# Design review: a minibinder for an Acinetobacter putative peptidoglycan-binding domain

The surface covered by the binder was largely helical, a patch of leucines, small residues and aromatic rings interspersed with charged side chains. It belonged to a putative peptidoglycan-binding domain-containing protein from Acinetobacter. The starting binder had 67 residues in three helices, and the third helix made most of the contact.

Target sequence: MNTISSAVAEELLDTGVNCGINFAKPLLQRALNLLNNQGKAGWPDLAVDGIYGSATLNALKTFLTKRGKEGEKVLVRVLNIMQGQRYIEICERNPTQEQFFYGWIANRIG

Starting binder sequence: SLSDKEIDRKLKKLVRRLKREAKTEEDVFRIVDKALEENEGYPVLRILIAVVEMGFPLAIAQREANQ

A model of the two together, with the target as the first chain:
């Protein structure tokens, strides 16, 4: 039974923040794939589909068990890097968003 | 450790609070920081809170651009 990823997806879709949350959900799977050392770290590559099933949650739990508090910080930093790249892309495609860029970087990255 | 059901309930509560109370990105940071503080010791939940946070600045920026 995988209640957490299904419920999280349903809540986020029901709340109308789809563009941001739908962008964010696959990034965890990408980060865990990057951190699995070609699977040697204890979990296989995940499907990057934004659906948090048991494979995704087990990979996250395994990573955190193996790497502890430092691992948590590293994973957040990987997500922050991906977030920063997204802000760059948004602003390069729509310059009116540049009014937010400094604040996004200053407050969200690092 | 929290059960999956408890994690889900806490994430839903956070999302609802953000939608109701966050008017600026500063509000998002403040609300998320409080949620992280309240859940020290639950690293799975804390990572999922970070994922929720990543989604809200884009939504706020989109909302402001449409005003």
């Amino acid at each position: 039974m995988n209640t957490i990823s299904s419920a999280v997806a349903e809540e986020l879709l029901d709340t109308g923040v789809n563009c941001g949350i739908n962008f964010a959900k696959p990034l965890l799977q990408r980060a865990l794939n990057l951190l699995n050392n070609q699977g040697k770290a204890g979990w296989p590559d995940l499907a990057v589909d934004g659906i948090y099933g048991s494979a995704t949650l087990n990979a996250l739990k395994t990573f955190l068990t193996k790497r502890g508090k430092e691992g948590e910080k590293v994973l957040v930093r990987v997500l922050n890097i991906m977030q920063g790249q997204r802000y760059i892309e948004i602003c390069e495609r729509n310059p009116t968003q540049e009014q937010f860029f400094y604040g996004w970087i200053a407050n969200r990255i690092g | 450790s929290l059960s999956d059901k408890e994690i889900d309930r806490k994430l839903k509560k956070l999302v609802r609070r953000l939608k109701r109370e966050a008017k600026t990105e500063e509000d998002v940071f403040r609300i998320v920081d409080k949620a992280l503080e309240e859940n020290e010791g639950y690293p799975v939940l804390r990572i999922l809170i970070a994922v929720v946070e990543m989604g809200f600045p884009l939504a706020i920026a989109q909302r402001e651009a449409n005003q």

All complexes were modelled, and every binding outcome was a prediction drawn from those models, not a measurement.

## Round 1: threonine in place of Val44, tyrosine in place of Leu58, methionine in place of Ala61

This variant was predicted to bind far less tightly than the starting design and was dropped. Binder Val44 had rested against target Lys61, Leu58 against target Gly20, Phe23 and Tyr87, and Ala61 against target Trp104. The variant could not be placed reliably, so no single mutation could be blamed.

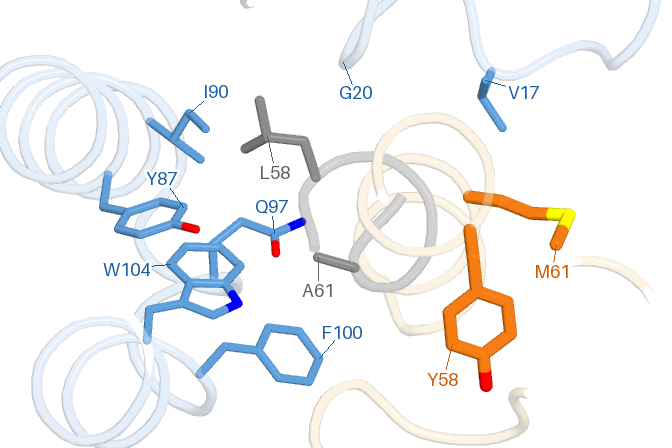
Tyrosine for Leu58 and methionine for Ala61, overlaid on the earlier pose near target Gly20, Tyr87 and Trp104, with old side chains gray, new ones orange and target residues blue. These views use one predicted model apiece and draw its polar contacts as dashes; the text goes by what most predictions agree on, which may be fewer bonds.

## Round 2: tyrosine in place of Leu58

The variant behaved in the model as a severely compromised binder, and the starting design stood. The tyrosine gave up leucine's contacts with target Gly20, Phe23 and Tyr87 and lay against Arg86 and Ile90. In this background, the larger ring apparently did not fit where leucine had sat.

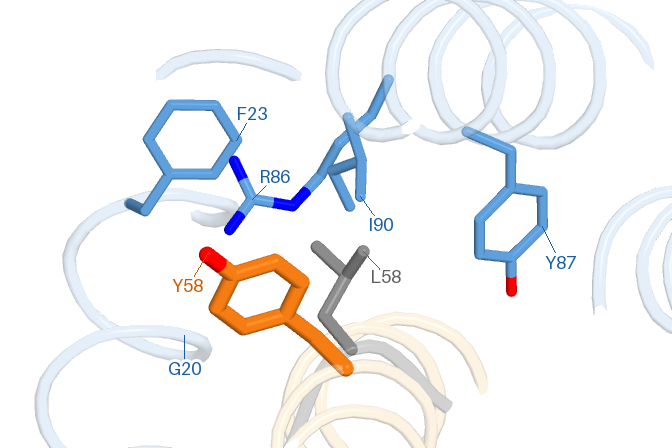
Tyrosine for Leu58 among target Gly20, Phe23, Arg86, Tyr87 and Ile90.

## Round 3: methionine in place of Glu25, isoleucine in place of Pro57

Against the starting design, this pair was predicted to make a better binder, and it became the best design so far. Binder Glu25 had hydrogen-bonded to target Trp104, whereas methionine lay against target Tyr87 and Phe100. Binder Pro57 had touched target Arg108, whereas isoleucine reached Trp104.

Binder Phe29 also gained contact with target Trp104 as binder Ala61 lost it, and binder Asp33 formed a salt bridge with target Arg108. Covering the aromatic rings with nonpolar side chains plausibly helped, as might removing a proline from a helix, but neither mutation was tested alone.

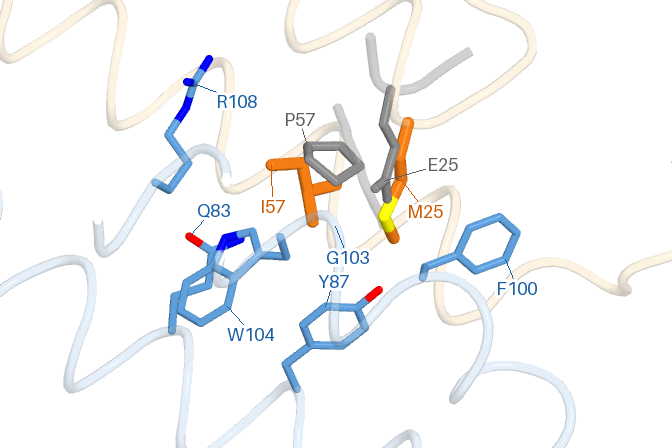
Isoleucine for Pro57 and methionine for Glu25 beside target Tyr87, Phe100, Trp104 and Arg108.

## Round 4: alanine in place of Asp33, glutamate in place of Arg63

Set against this variant, the best design so far was expected to remain much the better binder, and it was kept. Alanine could not sustain the salt bridge from binder Asp33 to target Arg108, while binder Arg63 had no consistent partner. Losing the bridge was one possible cause, but the variant gave no dependable pose, and the charge reversal may also have mattered.

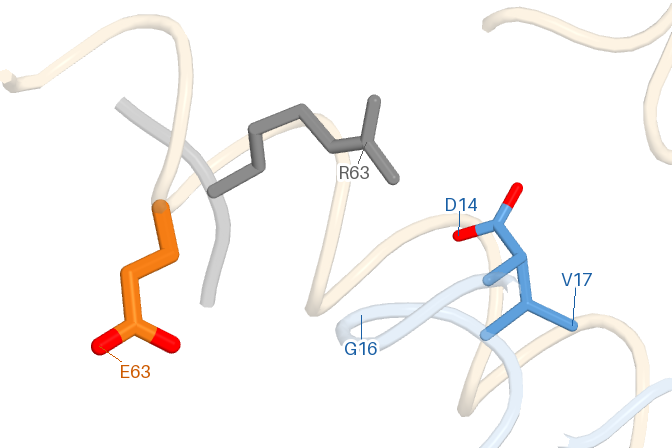
Glutamate for Arg63, overlaid on the earlier pose near target Asp14, Gly16 and Val17.

## Round 5: glutamate in place of Asp8

The computed call was no real difference, so aspartate stayed. The longer acid still touched target Thr3 and exchanged Ile4 for Ala7, a modest rearrangement that preserved the charge.

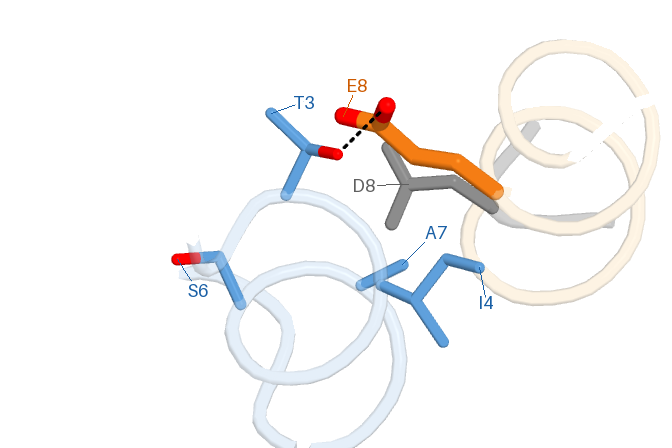
Glutamate for Asp8 beside target Thr3, Ile4 and Ala7.

## Round 6: arginine in place of Asp8, leucine in place of Val44, lysine in place of Gln62

This variant was predicted to bind less tightly than the best design so far and was set aside. Arginine touched target Thr3 and Ala7, as glutamate had. Leucine kept target Lys61 but traded Leu64 for Leu60, and lysine grazed target Cys19 where glutamine had grazed Arg86 and Ile90.

The binder's first helix gained some packing, but its Asp4 lost a salt bridge to target Lys61, and binder Ile47 and Leu48 lost target Leu64 and Leu60, respectively. Those losses may have outweighed the gains.

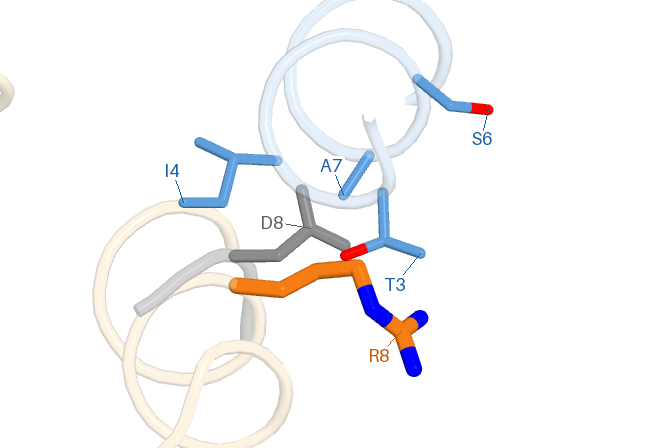
Arginine for Asp8 beside target Thr3, Ile4 and Ala7.

## Round 7: valine in place of Ile47

Valine was predicted to leave binding essentially unchanged and was not adopted. It retained isoleucine's contacts with target Leu60, Leu64 and Leu75 but lost Leu28 and Glu72, while binder Ala50 picked up target Val76. The leucine cluster seemed to tolerate a slightly smaller branched side chain.

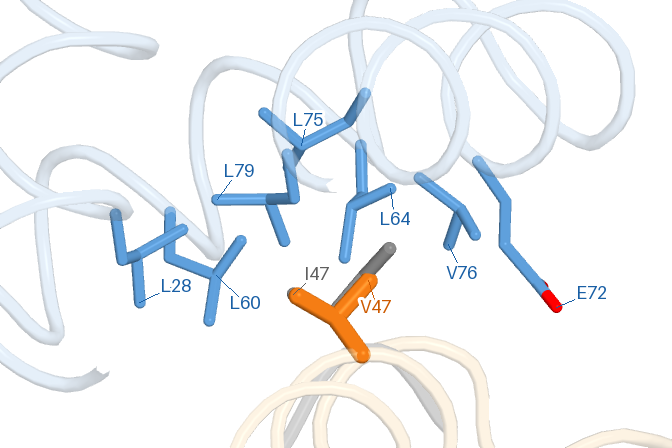
Valine for Ile47 among target Leu28, Leu60, Leu64 and Leu75.

## Round 8: glutamate in place of Asp8, tyrosine in place of Leu58, leucine in place of Gln62

The modelled variant behaved as an equivalent of the best design so far, which was retained. Binder Leu58 had by now settled against target Phe23, Gln83 and Arg86; tyrosine met Cys19, Gly20, Phe23 and Ile90. The new leucine only brushed target Cys19, and glutamate again touched target Thr3 and Ala7. The heavy penalty of round 2 did not recur, suggesting that tyrosine's effect depended on the surrounding binder sequence.

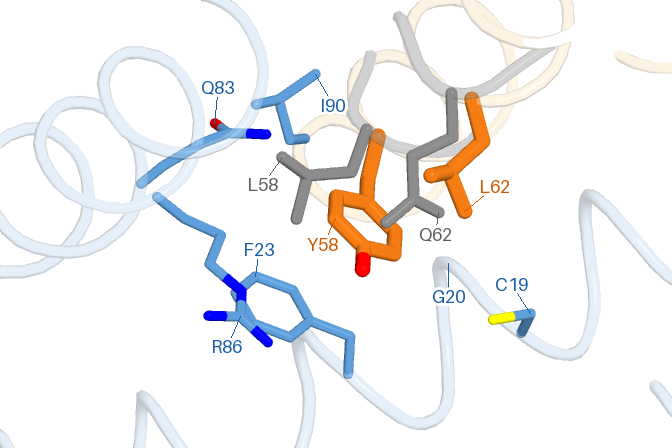
Tyrosine for Leu58 and leucine for Gln62 near target Cys19, Gly20, Phe23 and Ile90.

## Round 9: valine in place of Ile7, tryptophan in place of Ile47, tyrosine in place of Ala59

The best design so far was expected to outperform this variant by a wide margin, and it stayed. Binder Ile7 had touched target Ile4, Ile47 the target's leucine cluster, and Ala59 target Val17. No reliable complex emerged. Either large ring could have crowded a site built around a smaller side chain, though the mutations were not separated.

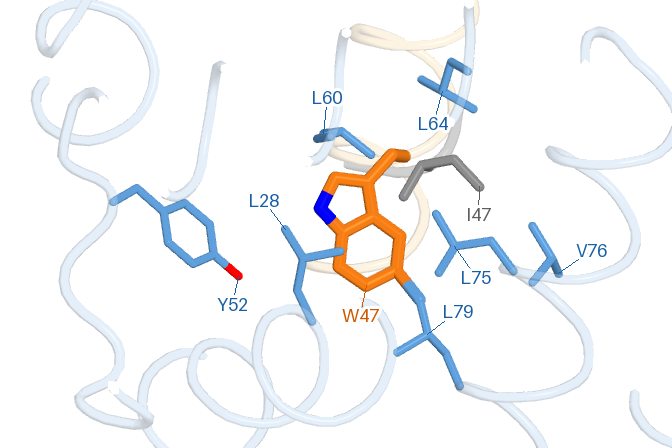
Tryptophan for Ile47, overlaid on the earlier pose among target Leu28, Leu60, Leu64 and Leu75.

## Round 10: asparagine in place of Lys12, glutamate in place of Leu48

The predicted call was worse, and neither mutation was kept. Binder Lys12 had formed a salt bridge with target Glu10, but asparagine found no lasting partner. Binder Leu48 had nestled against target Ile4, Tyr52 and Leu60, whereas glutamate merely skimmed Tyr52 and Leu57. Both the lost ion pair and a charge facing nonpolar surface could have contributed.

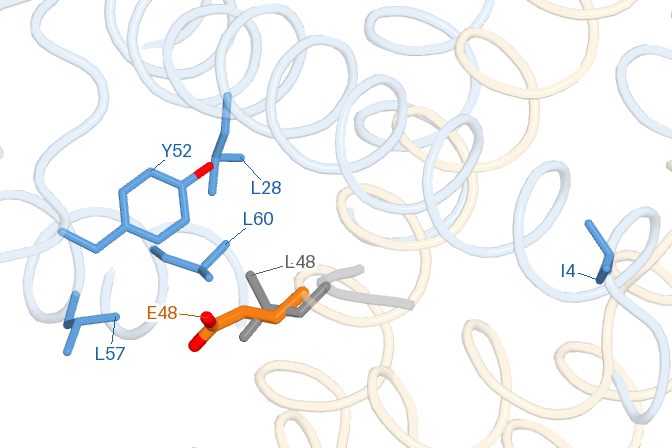
Glutamate for Leu48 near target Ile4, Tyr52, Leu57 and Leu60.

## Round 11: glutamine in place of Leu58

This variant was predicted to bind about as tightly as the best design so far, so leucine remained. Glutamine kept target Phe23 and Arg86 and exchanged Gln83 for Gly20. The site's partly polar lining may explain why it accepted an amide.

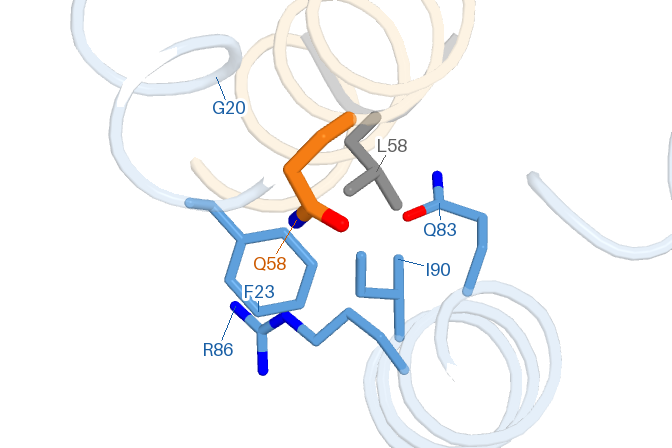
Glutamine for Leu58 beside target Gly20, Phe23, Gln83 and Arg86.

## Round 12: tyrosine in place of Leu58, glutamate in place of Gln62

This variant behaved in the model as an equivalent binder and was not carried forward. Tyrosine retained leucine's partners and added target Gly20 and Ala24. Glutamate replaced glutamine's glancing contacts with salt bridges to target Arg86 and Arg93, while binder Phe29 lost target Asn107. Surface ion pairs often barely repay the cost of displacing water, which may explain the lack of gain.

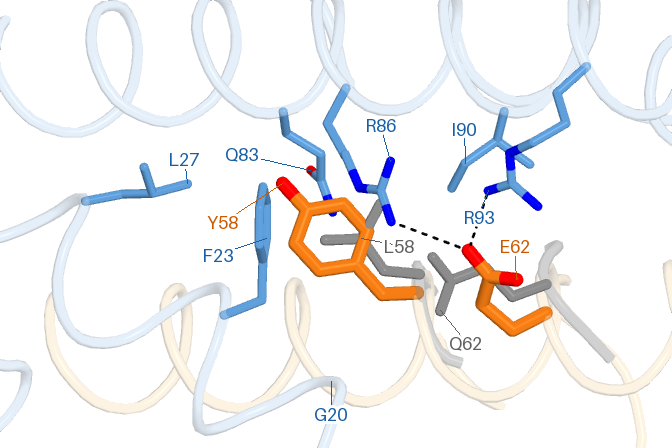
Tyrosine for Leu58 and glutamate for Gln62 near target Phe23, Arg86 and Arg93.

## Round 13: proline in place of Met54

Proline was predicted to make a far poorer binder and was rejected. Methionine had lain against target Ala24, Leu27, Leu79 and Gln83, and the variant had no trustworthy pose. Lacking a backbone amide hydrogen, proline probably disturbed the binder's main contact helix as well as removing that packing.

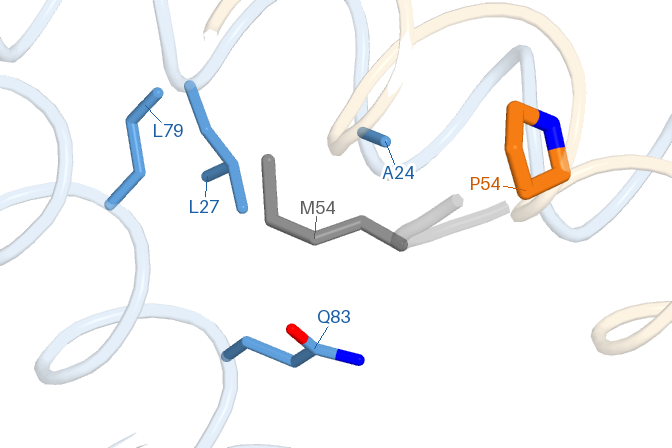
Proline for Met54, overlaid on the earlier pose near target Ala24, Leu27, Leu79 and Gln83.

## Round 14: isoleucine in place of Met54

With this mutation, the best design so far was expected to be outperformed, and the variant took its place. Isoleucine kept target Ala24, Leu79 and Gln83 and lost Leu27, so the contacts alone did not explain the gain. A less flexible side chain may have given up less freedom on binding.

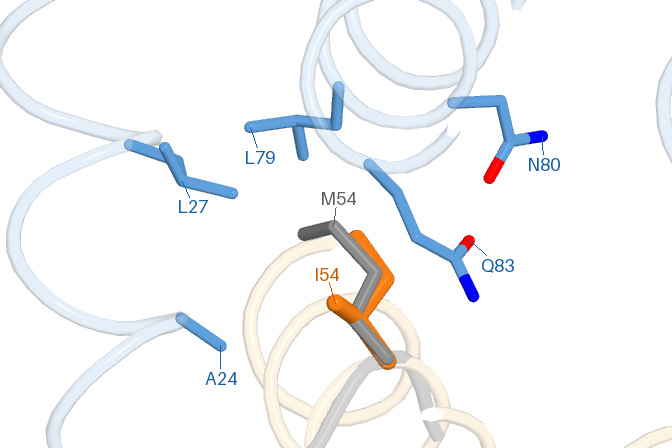
Isoleucine for Met54 among target Ala24, Leu27, Leu79 and Gln83.

## Round 15: threonine in place of Pro43

The computed call was far worse, and proline stayed. It had rested on target Leu64, whereas threonine made no persistent contact. The binder shifted, and its Lys19, Met25 and Ile57 lost target Asp14, Tyr87 and Trp104, respectively. Proline is well tolerated near the start of a helix, and here its rigidity may have helped set the binder's orientation.

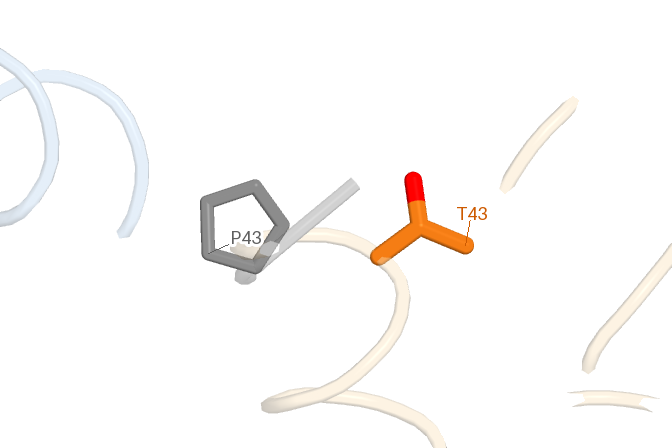
Threonine for Pro43, with the old binder overlaid on the new pose and no target residue close enough to draw.

## Round 16: tyrosine in place of Leu58, methionine in place of Ala61, leucine in place of Gln62

This variant was predicted to bind more tightly than the best design so far, and all three mutations were kept. Tyrosine retained target Phe23 and Arg86, exchanged Gln83 for Gly20 and Ile90, and hydrogen-bonded to Arg86. Methionine kept alanine's contacts with target Tyr87 and Ile90 and added a backbone hydrogen bond with Gln97. Leucine settled against target Cys19, where glutamine had only grazed the surface elsewhere.

Binder Ile54 also gained target Phe23 and a backbone hydrogen bond with Gln83, although binder Ala65 lost target Asn94. Fuller packing at this end of the helix was a plausible explanation, but the credit belonged to the combination: the same tyrosine and methionine had featured in the unsuccessful variant of round 1.

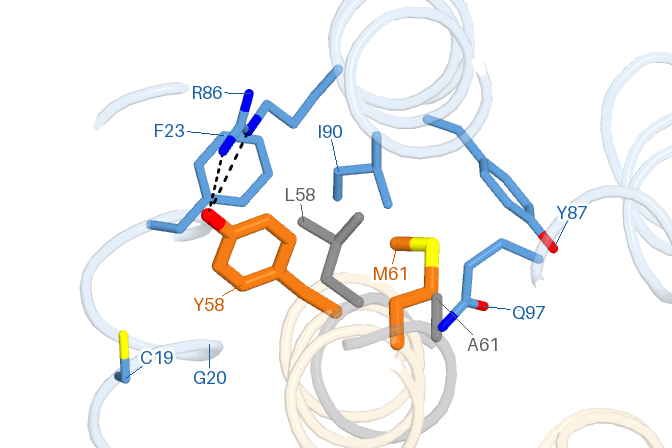
Tyrosine for Leu58 and methionine for Ala61 among target Phe23, Arg86, Tyr87, Ile90 and Gln97.

## The resulting design and the target's preferences

The best design overall came from round 16 and was predicted to bind far better than the start. It carried Met25, Ile54, Ile57, Tyr58, Met61 and Leu62.

Final binder sequence: SLSDKEIDRKLKKLVRRLKREAKTMEDVFRIVDKALEENEGYPVLRILIAVVEIGFIYAIMLREANQ

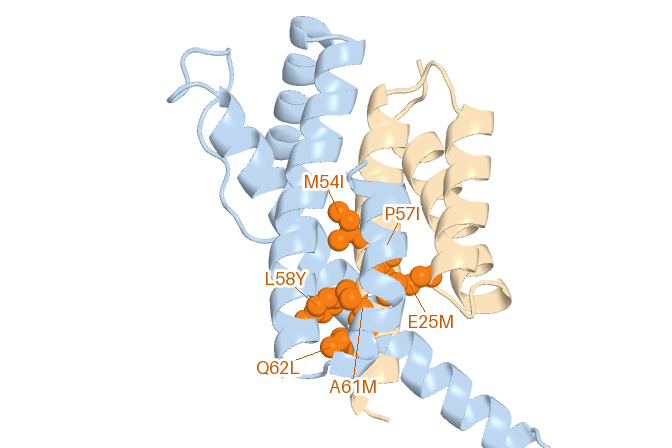
The final complex, with the target pale blue, the binder pale orange and side chains that differ from the start as orange spheres.

The predictions favored a mostly nonpolar third helix. Binder Pro43, Val44, Ile47, Leu48 and Val51 covered the target's leucine-rich patch, and isoleucine was preferred to methionine at binder position 54. Binder Met25, Phe29 and Met61 covered the target's aromatic Tyr87, Phe100 and Trp104, with Met25 favored as a pair with Ile57. Binder position 58 accepted leucine or glutamine, while tyrosine was part of a gain only alongside Met61 and Leu62. Around this core, binder Asp4, Lys19 and Arg46 paired with target Lys61, Asp14 and Glu72, respectively, and binder Asp33 and Glu53 with target Arg108.

The predictions argued most directly against proline at binder position 54, threonine in place of Pro43, and tyrosine alone at position 58 of the starting sequence. Less certainly, because the mutations came in groups, they disfavored large rings at positions 47 and 59, a charge at 48, replacing Val44, and removing the acid at 33.